Q: A methionine in one of the target's loops lies against both chains of this antibody Fv. The target is an Anoxybacillus sulfur transfer protein involved in thiamine biosynthesis.

Target sequence: MRCIINGEMIDLPAHIRTVAQLLHHFHIHEKIAIVEINMEIIPKAHYGHKQIADGDRIEIVHFVGGG

Starting design: VH: QVQLQQSGAELVKPGASVKLSCTPSGFSSNIYVYQWVKQRPEQGLEWIGRIFVKTGRTKYDPKFQGKATITADTSSNTAYLQLSSLTSEDTAVYYCASPSSETEPYPIFAYWGQGTTVTVSS VL: DIEMTQSPSSLGVSVGEKVTMSCKSSQNLDSDDGSLKYLAWYQQKPGQSPKLLIYWASTRASGVPDRFTGTGSGTDFTLTISSVKAEDLAVYYCQQFKSALLTFGAGTKLELK

The two are predicted to dock like this:
């Protein structure tokens, strides 16, 4: 499947179906990530079951917290 | 004692530009996101946009695209709002805001600056 | 865009009265599983910056008196002040944060008689 991630077109492996799997693919810890899909903020509790569709526009913001 | 400190009032001519600043004071960790809000005299709150400080990535309400430019300086943890081609419609109080540790990462405006009044006069 | 409609636009009350004000959204603000409600309430006293009162529809922010109660789900939300005090003279705004395009209601102005 192909998505726009942080403004770039990215081809994703077929096994990546959820936000959690997407974050794992990029080696991003769920605790430090903010994910928006098509302008909707996805709750962290939903990362495990929120599905990604072909053509989705995804913003991933991850930050190294001070603590 | 935690506060967002905003730059002082601005009196500007139509067609000019202005750059407002927002600096954290008393915070134990850096602010990672700043929100900007407009309030015209006796009017409600309008979200302008936000910036993620570390990446510089912005998002704007469509009404402010081309009017507002949000930037940040990671070394000072300061955010800026630049307003261009000023008209009387831009006369307002401008607020910066950020989440608290209880509300992050969500865009819930737990801390607000004191506001900066911009007056556009002919 | 998610439109936020507040009613009434203004409300006159006496000290000690119970006050209820409405915030309605053009789209469902519940999370997919219904456990979260993407709504916040702010209080703005004359000449002051807004102050966070309620988030997640019903969670009081730190330092907010328990006379302030947020309720609701879906598209229909309510802020209640159980016994109004003179210091509660303010405009009250709701805000959705489900969409990254954040929007506020137009406000409900609370006036004391």
């Amino acid at each position: 499947m192909r998505c726009i991630i942080n403004g770039e077109m990215i081809d994703l492996p077929a096994h990546i179906r959820t936000v959690a799997q997407l974050l794992h693919h990029f080696h991003i810890h769920e605790k430090i990530a903010i994910v928006e899909i098509n302008m909707e903020i996805i709750p962290k509790a939903h990362y495990g079951h929120k599905q990604i569709a072909d053509g989705d526009r995804i913003e991933i913001v991850h930050f190294v917290g001070g603590g | 004692q935690v506060q967002l400190q905003q730059s002082g009032a601005e009196l500007v001519k139509p067609g000019a530009s202005v750059k407002l600043s927002c600096t954290p004071s008393g915070f134990s960790s850096n602010i990672y996101v700043y929100q900007w809000v407009k309030q015209r005299p006796e009017q409600g709150l309008e979200w302008i946009g936000r910036i993620f400080v570390k990446t510089g990535r912005t998002k704007y309400d469509p009404k402010f695209q081309g009017k507002a430019t949000i930037t940040a300086d990671t070394s000072s943890n300061t955010a800026y709002l630049q307003l261009s081609s000023l008209t009387s419609e831009d006369t307002a109080v401008y607020y910066c805001a950020s989440p608290s540790s209880e509300t992050e990462p969500y865009p819930i405006f737990a801390y607000w600056g004191q506001g900066t009044t911009v007056t556009v006069s002919s | 865009d998610i439109e936020m409609t507040q009613s009434p636009s203004s409300l006159g009350v006496s000290v000690g009265e119970k006050v209820t004000m409405s915030c309605k959204s053009s789209q469902n603000l519940d999370s997919d599983d219904g456990s979260l409600k993407y709504l916040a309430w702010y209080q703005q006293k004359p000449g002051q910056s807004p102050k966070l009162l309620i988030y997640w529809a019903s969670t009081r922010a730190s330092g907010v008196p328990d006379r302030f109660t947020g309720t609701g789900s879906g598209t229909d939300f309510t802020l209640t002040i159980s016994s109004v005090k003179a210091e509660d003279l303010a405009v009250y705004y709701c805000q959705q944060f489900k969409s990254a395009l954040l929007t506020f209601g137009a406000g409900t102005k609370l006036e004391l008689k």

How should I read the comparisons?

A: Every gain, loss or unchanged result is a computational estimate, as is every structure. HC and LC mark the antibody's heavy and light chains, and residues without a prefix belong to the target. Numbering runs sequentially along each chain. Each variant is compared with the parent sequence, meaning the best design up to that point.

Q: HC K54 in CDR-H2 grazes V64, while LC S31 in CDR-L1 just reaches P43 and H46. What does HC K54E + LC S31T do?

A: It is predicted to bind far better and becomes the parent sequence. HC E54 rests against F63, and LC T31 against H46. The pose also shifts, rearranging CDR-H3 so that HC E104 meets K44, HC P105 moves to I41, and HC Y106 reaches I34 while losing its hydrogen bond to the K44 backbone. A closer overall fit may explain the gain, but neither replacement can be credited alone.

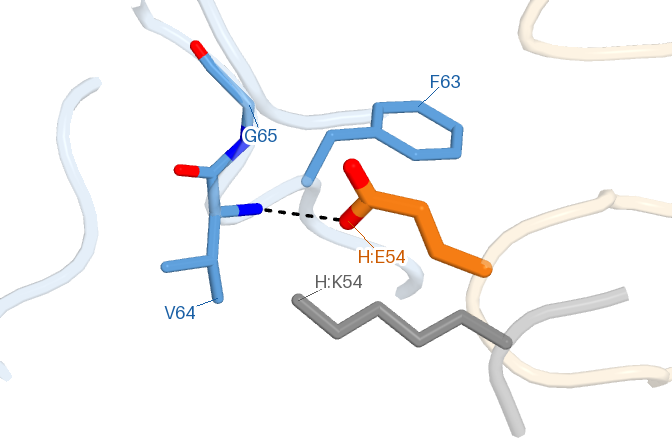
HC K54E beside F63, V64 and G65, with the old side chain gray, the new one orange and target residues blue. Each close-up shows one of several predicted models, with close polar atoms joined by dashes; some don't hold up in repeat predictions, and the text doesn't count them.

Q: LC K98 in CDR-L3 lies against E40 and shares a backbone hydrogen bond with I41. How does LC K98I fare?

A: It is a poorer predicted binder, so lysine stays. Isoleucine keeps the backbone bond but loses the E40 contact, and LC Y38 no longer bonds to E40 either. A long, positive side chain probably suits this acidic neighbor better than a branched hydrocarbon does.

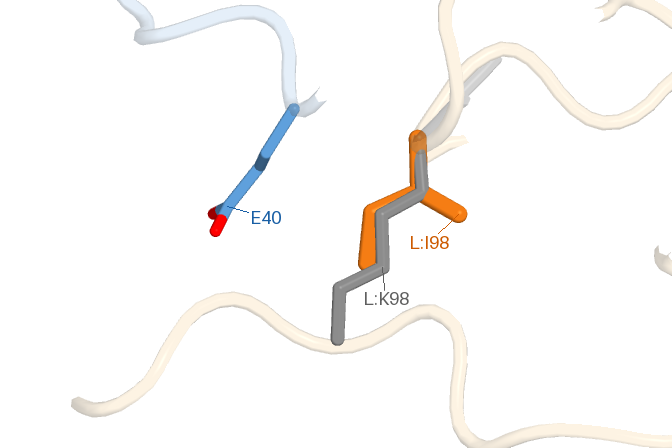
LC K98I next to target E40.

Q: LC L36 in CDR-L1 covers P43 and H46. What about LC L36Q?

A: The modelled interface deteriorates sharply, and the variant is dropped. Glutamine only brushes P43, and several CDR-H3 contacts rearrange. The two target rings seem to need a nonpolar partner, a role that an amide fills poorly.

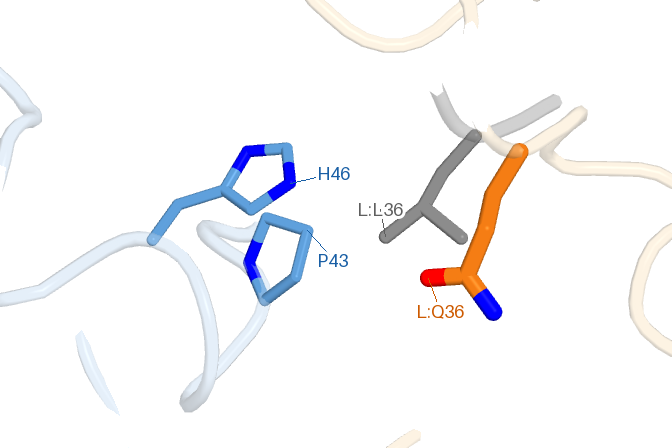
LC L36Q with target P43 and H46.

Q: In the parent sequence, HC K59 in CDR-H2 has only marginal contact with E36 and M39. What happens with HC K59R?

A: It is predicted to bind about as well, so the parent sequence stands. Arginine forms salt bridges with E36 and E59 and leans on M39, while the bond between LC Y38 and E40 disappears. The cost of drawing charged groups out of water may cancel what the new pairs offer.

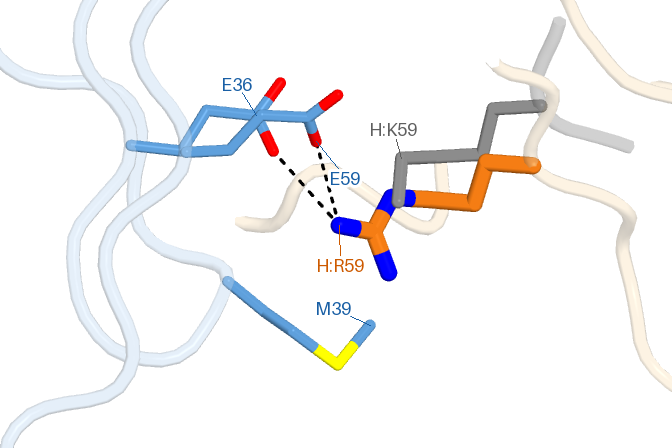
HC K59R among target E36, M39 and E59.

Q: HC T55, in the same loop, lightly touches V61. And HC T55V?

A: This replacement is favored by the calculation and is carried forward. Valine's contact with V61 is still light, so the contacts alone do not explain the gain. Exchanging a hydroxyl for a methyl group at nearly constant size plausibly suits the nonpolar surroundings.

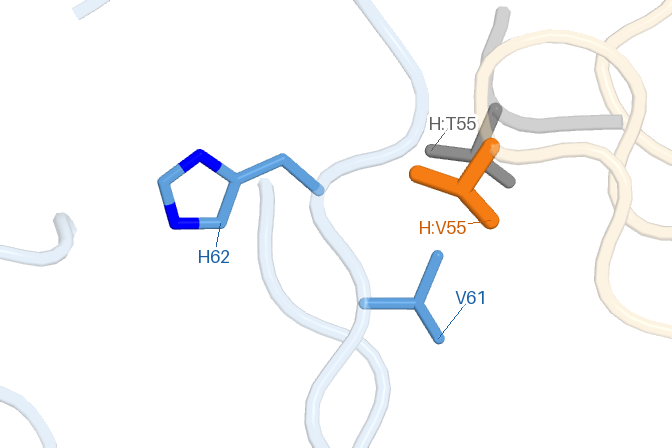
HC T55V near target V61 and H62.

Q: LC W56 in CDR-L2 sits against P43. What is the effect of LC W56V?

A: The variant is far inferior by the score, and tryptophan is retained. Valine makes no lasting contact with the target, and the pose shifts, separating HC F52 from I34 and HC P105 from I41. Proline rings often stack well on aromatic faces, and valine is probably too small to supply that support.

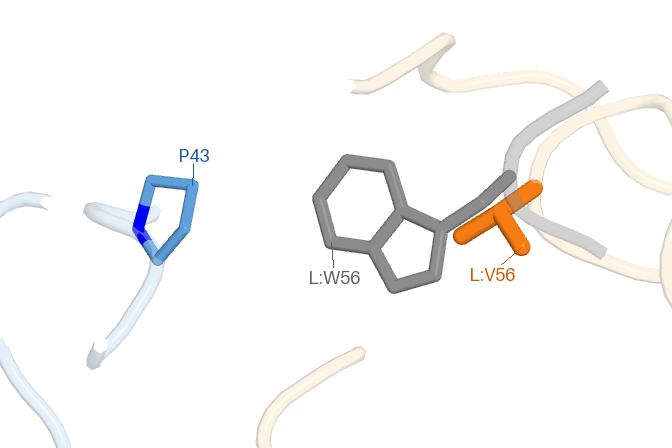
LC W56V and target P43.

Q: LC Y38 in CDR-L1 touches I41 and P43, and hydrogen-bonds to E40 and the I41 backbone. How does LC Y38F compare?

A: It is predicted to bind much worse and is set aside. The ring still meets I41 and P43, but both hydrogen bonds vanish with the hydroxyl, and CDR-H3 contacts change too. Since the HC K59R variant loses the E40 bond without a net penalty, the bond to the I41 backbone may be the more important one.

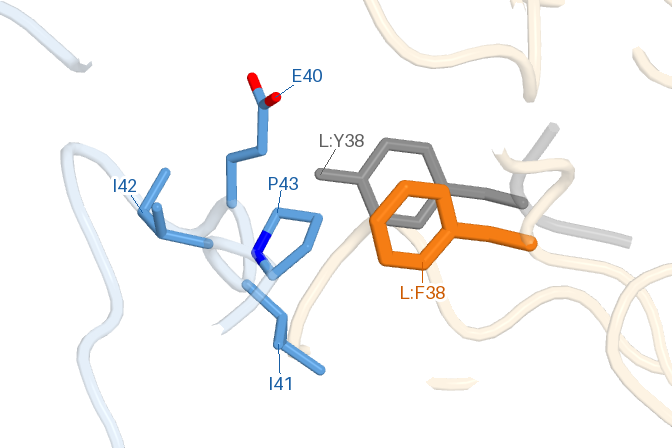
LC Y38F alongside target E40, I41, I42 and P43.

Q: HC P107 in CDR-H3 presses on I41. What comes of HC P107A?

A: The modelled interface improves, and this variant is the new parent sequence. Alanine only skims I41, while elsewhere LC D33 gains a hydrogen bond to H49. The reduced local contact offers no obvious explanation, though removing proline's rigid ring may let the loop settle more comfortably.

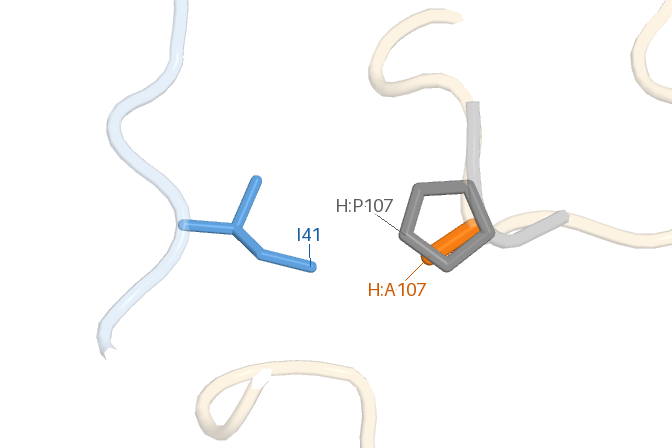
HC P107A beside target I41.

Q: Its neighbor HC Y106 lies across I34 and I41 and hydrogen-bonds to E36. What does HC Y106W give?

A: The calculation has no real preference, so tyrosine remains. Tryptophan covers both isoleucines without bonding to E36. Either that bond contributes little, or the larger ring makes up for it.

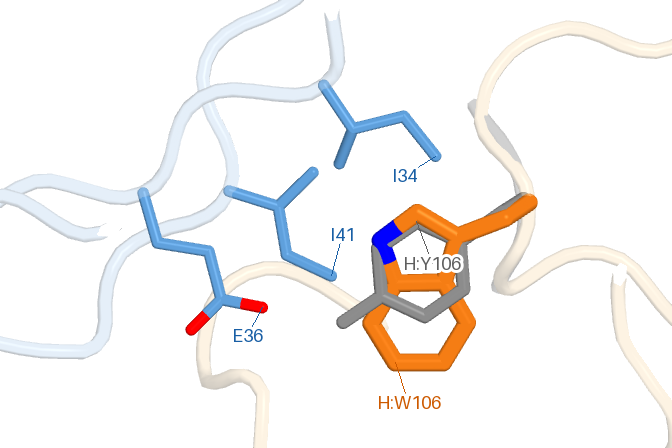
HC Y106W with target I34, E36 and I41.

Q: LC L102 in CDR-L3 is just within reach of I41. How about LC L102S?

A: It is an equally good predicted binder and is not adopted. Serine has no persistent target contact, which suggests that leucine's glancing touch adds little.

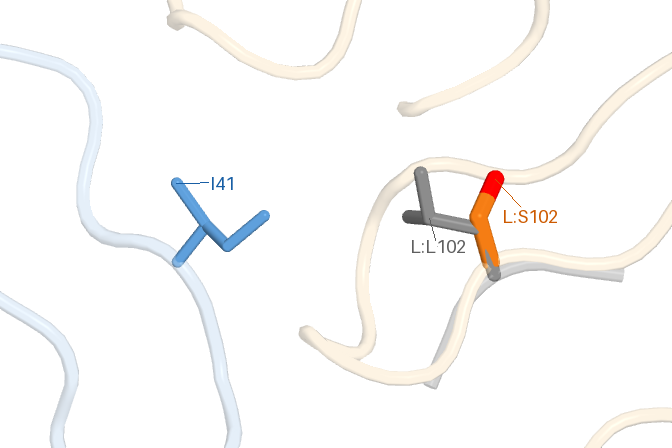
LC L102S near target I41.

Q: Back at LC L36, which rests on P43 and H46, what does LC L36I do?

A: It is disfavored by the calculation, leaving leucine in place. Isoleucine touches the same two residues, so the identity of its partners does not account for the loss. Taken with the larger penalty for glutamine, this suggests that shape matters as well as nonpolar character, with branching next to the backbone fitting less well.

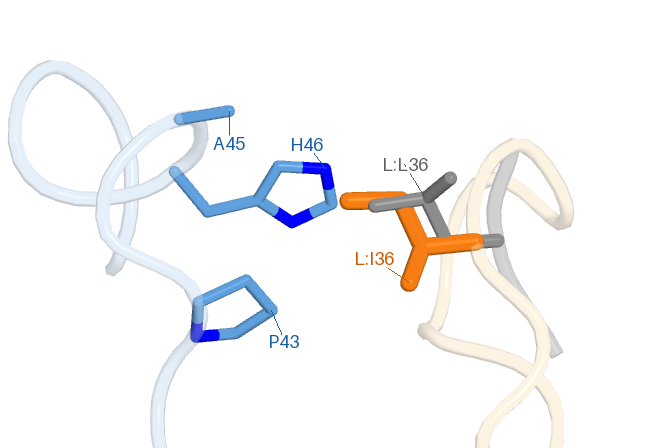
LC L36I beside target P43, A45 and H46.

Q: LC A100 in CDR-L3 contacts M39, and their backbones share a hydrogen bond. What follows from LC A100P?

A: The variant is level with the parent sequence by the score, and alanine is kept. Proline, which has no backbone NH, loses that bond but fits against E36, M39 and I41. The salt bridge from HC R50 to E36 is among other contacts lost. The broader packing may roughly repay these losses.

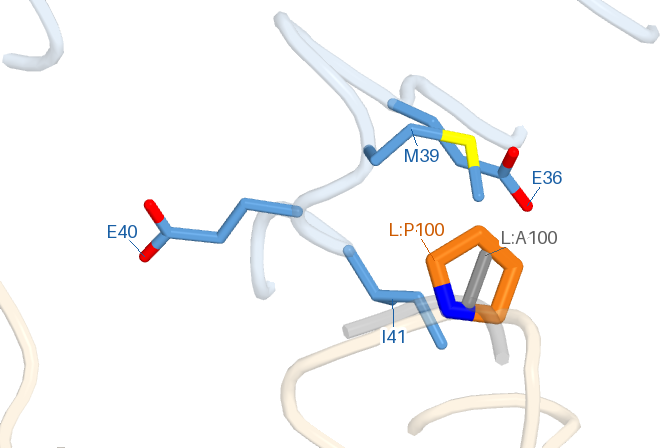
LC A100P among target E36, M39, E40 and I41.

Q: HC Y106 still spans I34 and I41 and bonds to E36. What if the replacement is HC Y106M?

A: That makes a poorer predicted binder, so tyrosine stays. Methionine reaches both isoleucines but makes no bond to E36, and CDR-H2 loses contacts with E59, V61 and F63. Tryptophan lacks the E36 bond too and is tolerated, so the missing aromatic ring is the likelier cause.

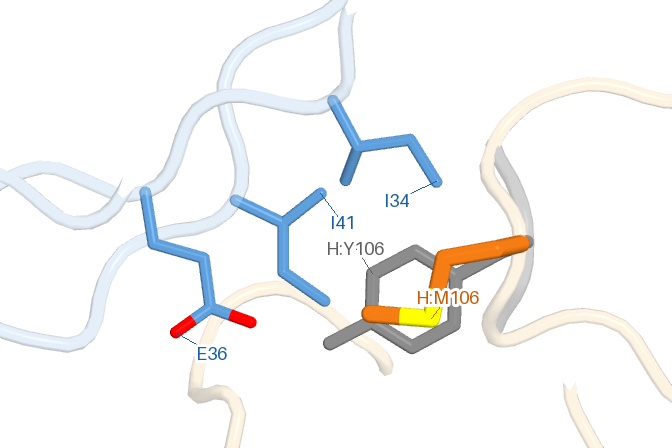
HC Y106M with target I34, E36 and I41.

Q: LC F97 in CDR-L3 makes only faint contact with I41. How does LC F97D turn out?

A: It is strongly disfavored by the calculation and is discarded. The variant cannot be placed reliably on the target, so its contacts are unknown. Phenylalanine may support the antibody's own loops, in a nonpolar setting that would accommodate a charge badly.

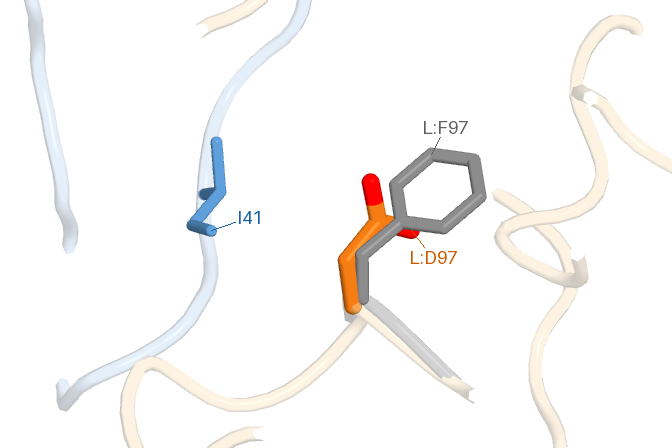
LC F97D, overlaid on the parent sequence's pose, near target I41.

Q: LC S99, in that loop too, grazes M39 and I41. What about LC S99K?

A: Predicted binding is essentially unchanged, and so serine remains. Lysine hydrogen-bonds to the N38 backbone and lies along M39, but HC K59 and LC A100 stop packing against that methionine. The replacement appears to trade one set of contacts for another.

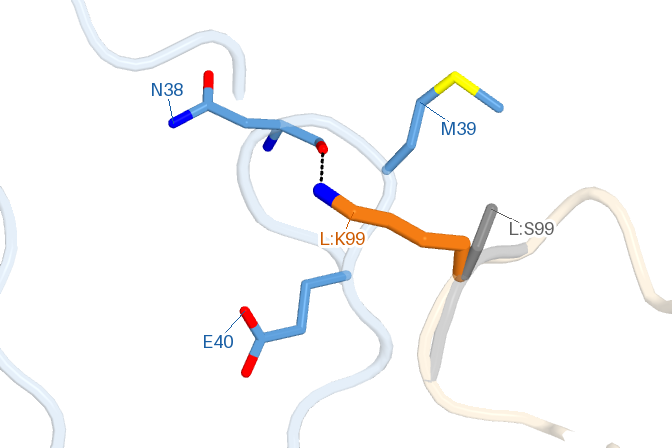
LC S99K next to target N38, M39 and E40.

Q: HC R57 in CDR-H2 forms a salt bridge with E59, bonds to the I60 backbone and touches V61. HC T103 in CDR-H3 has no stable target contact. What does HC R57A + HC T103V do?

A: The modelled interface neither improves nor deteriorates, and the parent sequence is retained. Neither new residue holds a contact with the target. Arginine's interactions may be worth less than they appear, although compensation by the valine cannot be excluded.

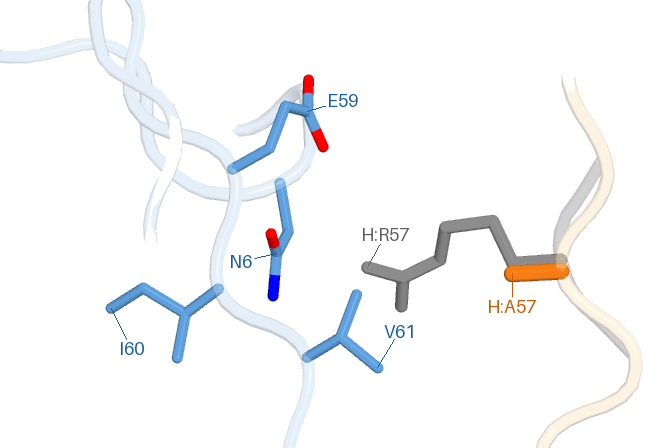
HC R57A with target N6, E59, I60 and V61.

Q: Which design is best overall?

A: The one carrying HC K54E + HC T55V + HC P107A + LC S31T. It is predicted to bind far better than the starting design, and its interface is modelled with confidence.

Final sequence: VH: QVQLQQSGAELVKPGASVKLSCTPSGFSSNIYVYQWVKQRPEQGLEWIGRIFVEVGRTKYDPKFQGKATITADTSSNTAYLQLSSLTSEDTAVYYCASPSSETEPYAIFAYWGQGTTVTVSS VL: DIEMTQSPSSLGVSVGEKVTMSCKSSQNLDTDDGSLKYLAWYQQKPGQSPKLLIYWASTRASGVPDRFTGTGSGTDFTLTISSVKAEDLAVYYCQQFKSALLTFGAGTKLELK

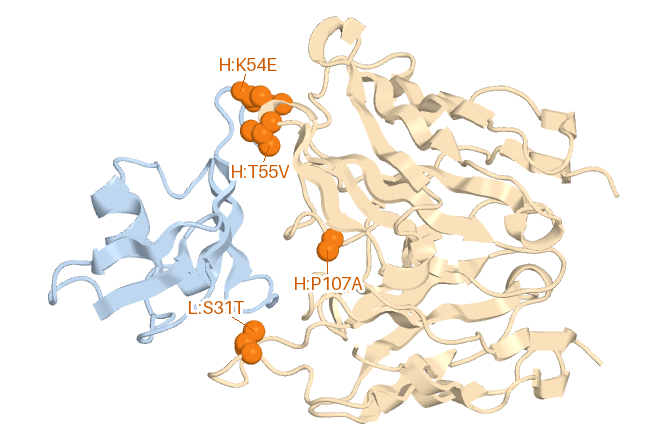
The whole final complex, with the target pale blue, the binder pale orange and side chains that differ from the start as orange spheres.

Q: What does this target want from a binder?

A: The predictions favor a closely fitted cover over the stretch from E40 to H46. That means tyrosine with its hydroxyl at LC 38, a broad aromatic ring at LC 56, leucine at LC 36 and lysine at LC 98 beside E40. They also favor an aromatic residue at HC 106 across I34 and I41, with alanine over proline at HC 107. Near V61 and F63, valine is preferred at HC 55, and glutamate at HC 54 is favored as part of a pair with threonine at LC 31, over by H46.

The calculations argue against shrinking LC W56, making LC L36 polar or changing its branching, removing the LC Y38 hydroxyl, and putting aspartate in place of LC F97. Extra salt bridges or hydrogen bonds around E36, N38 and E59 bring no predicted gain in these variants.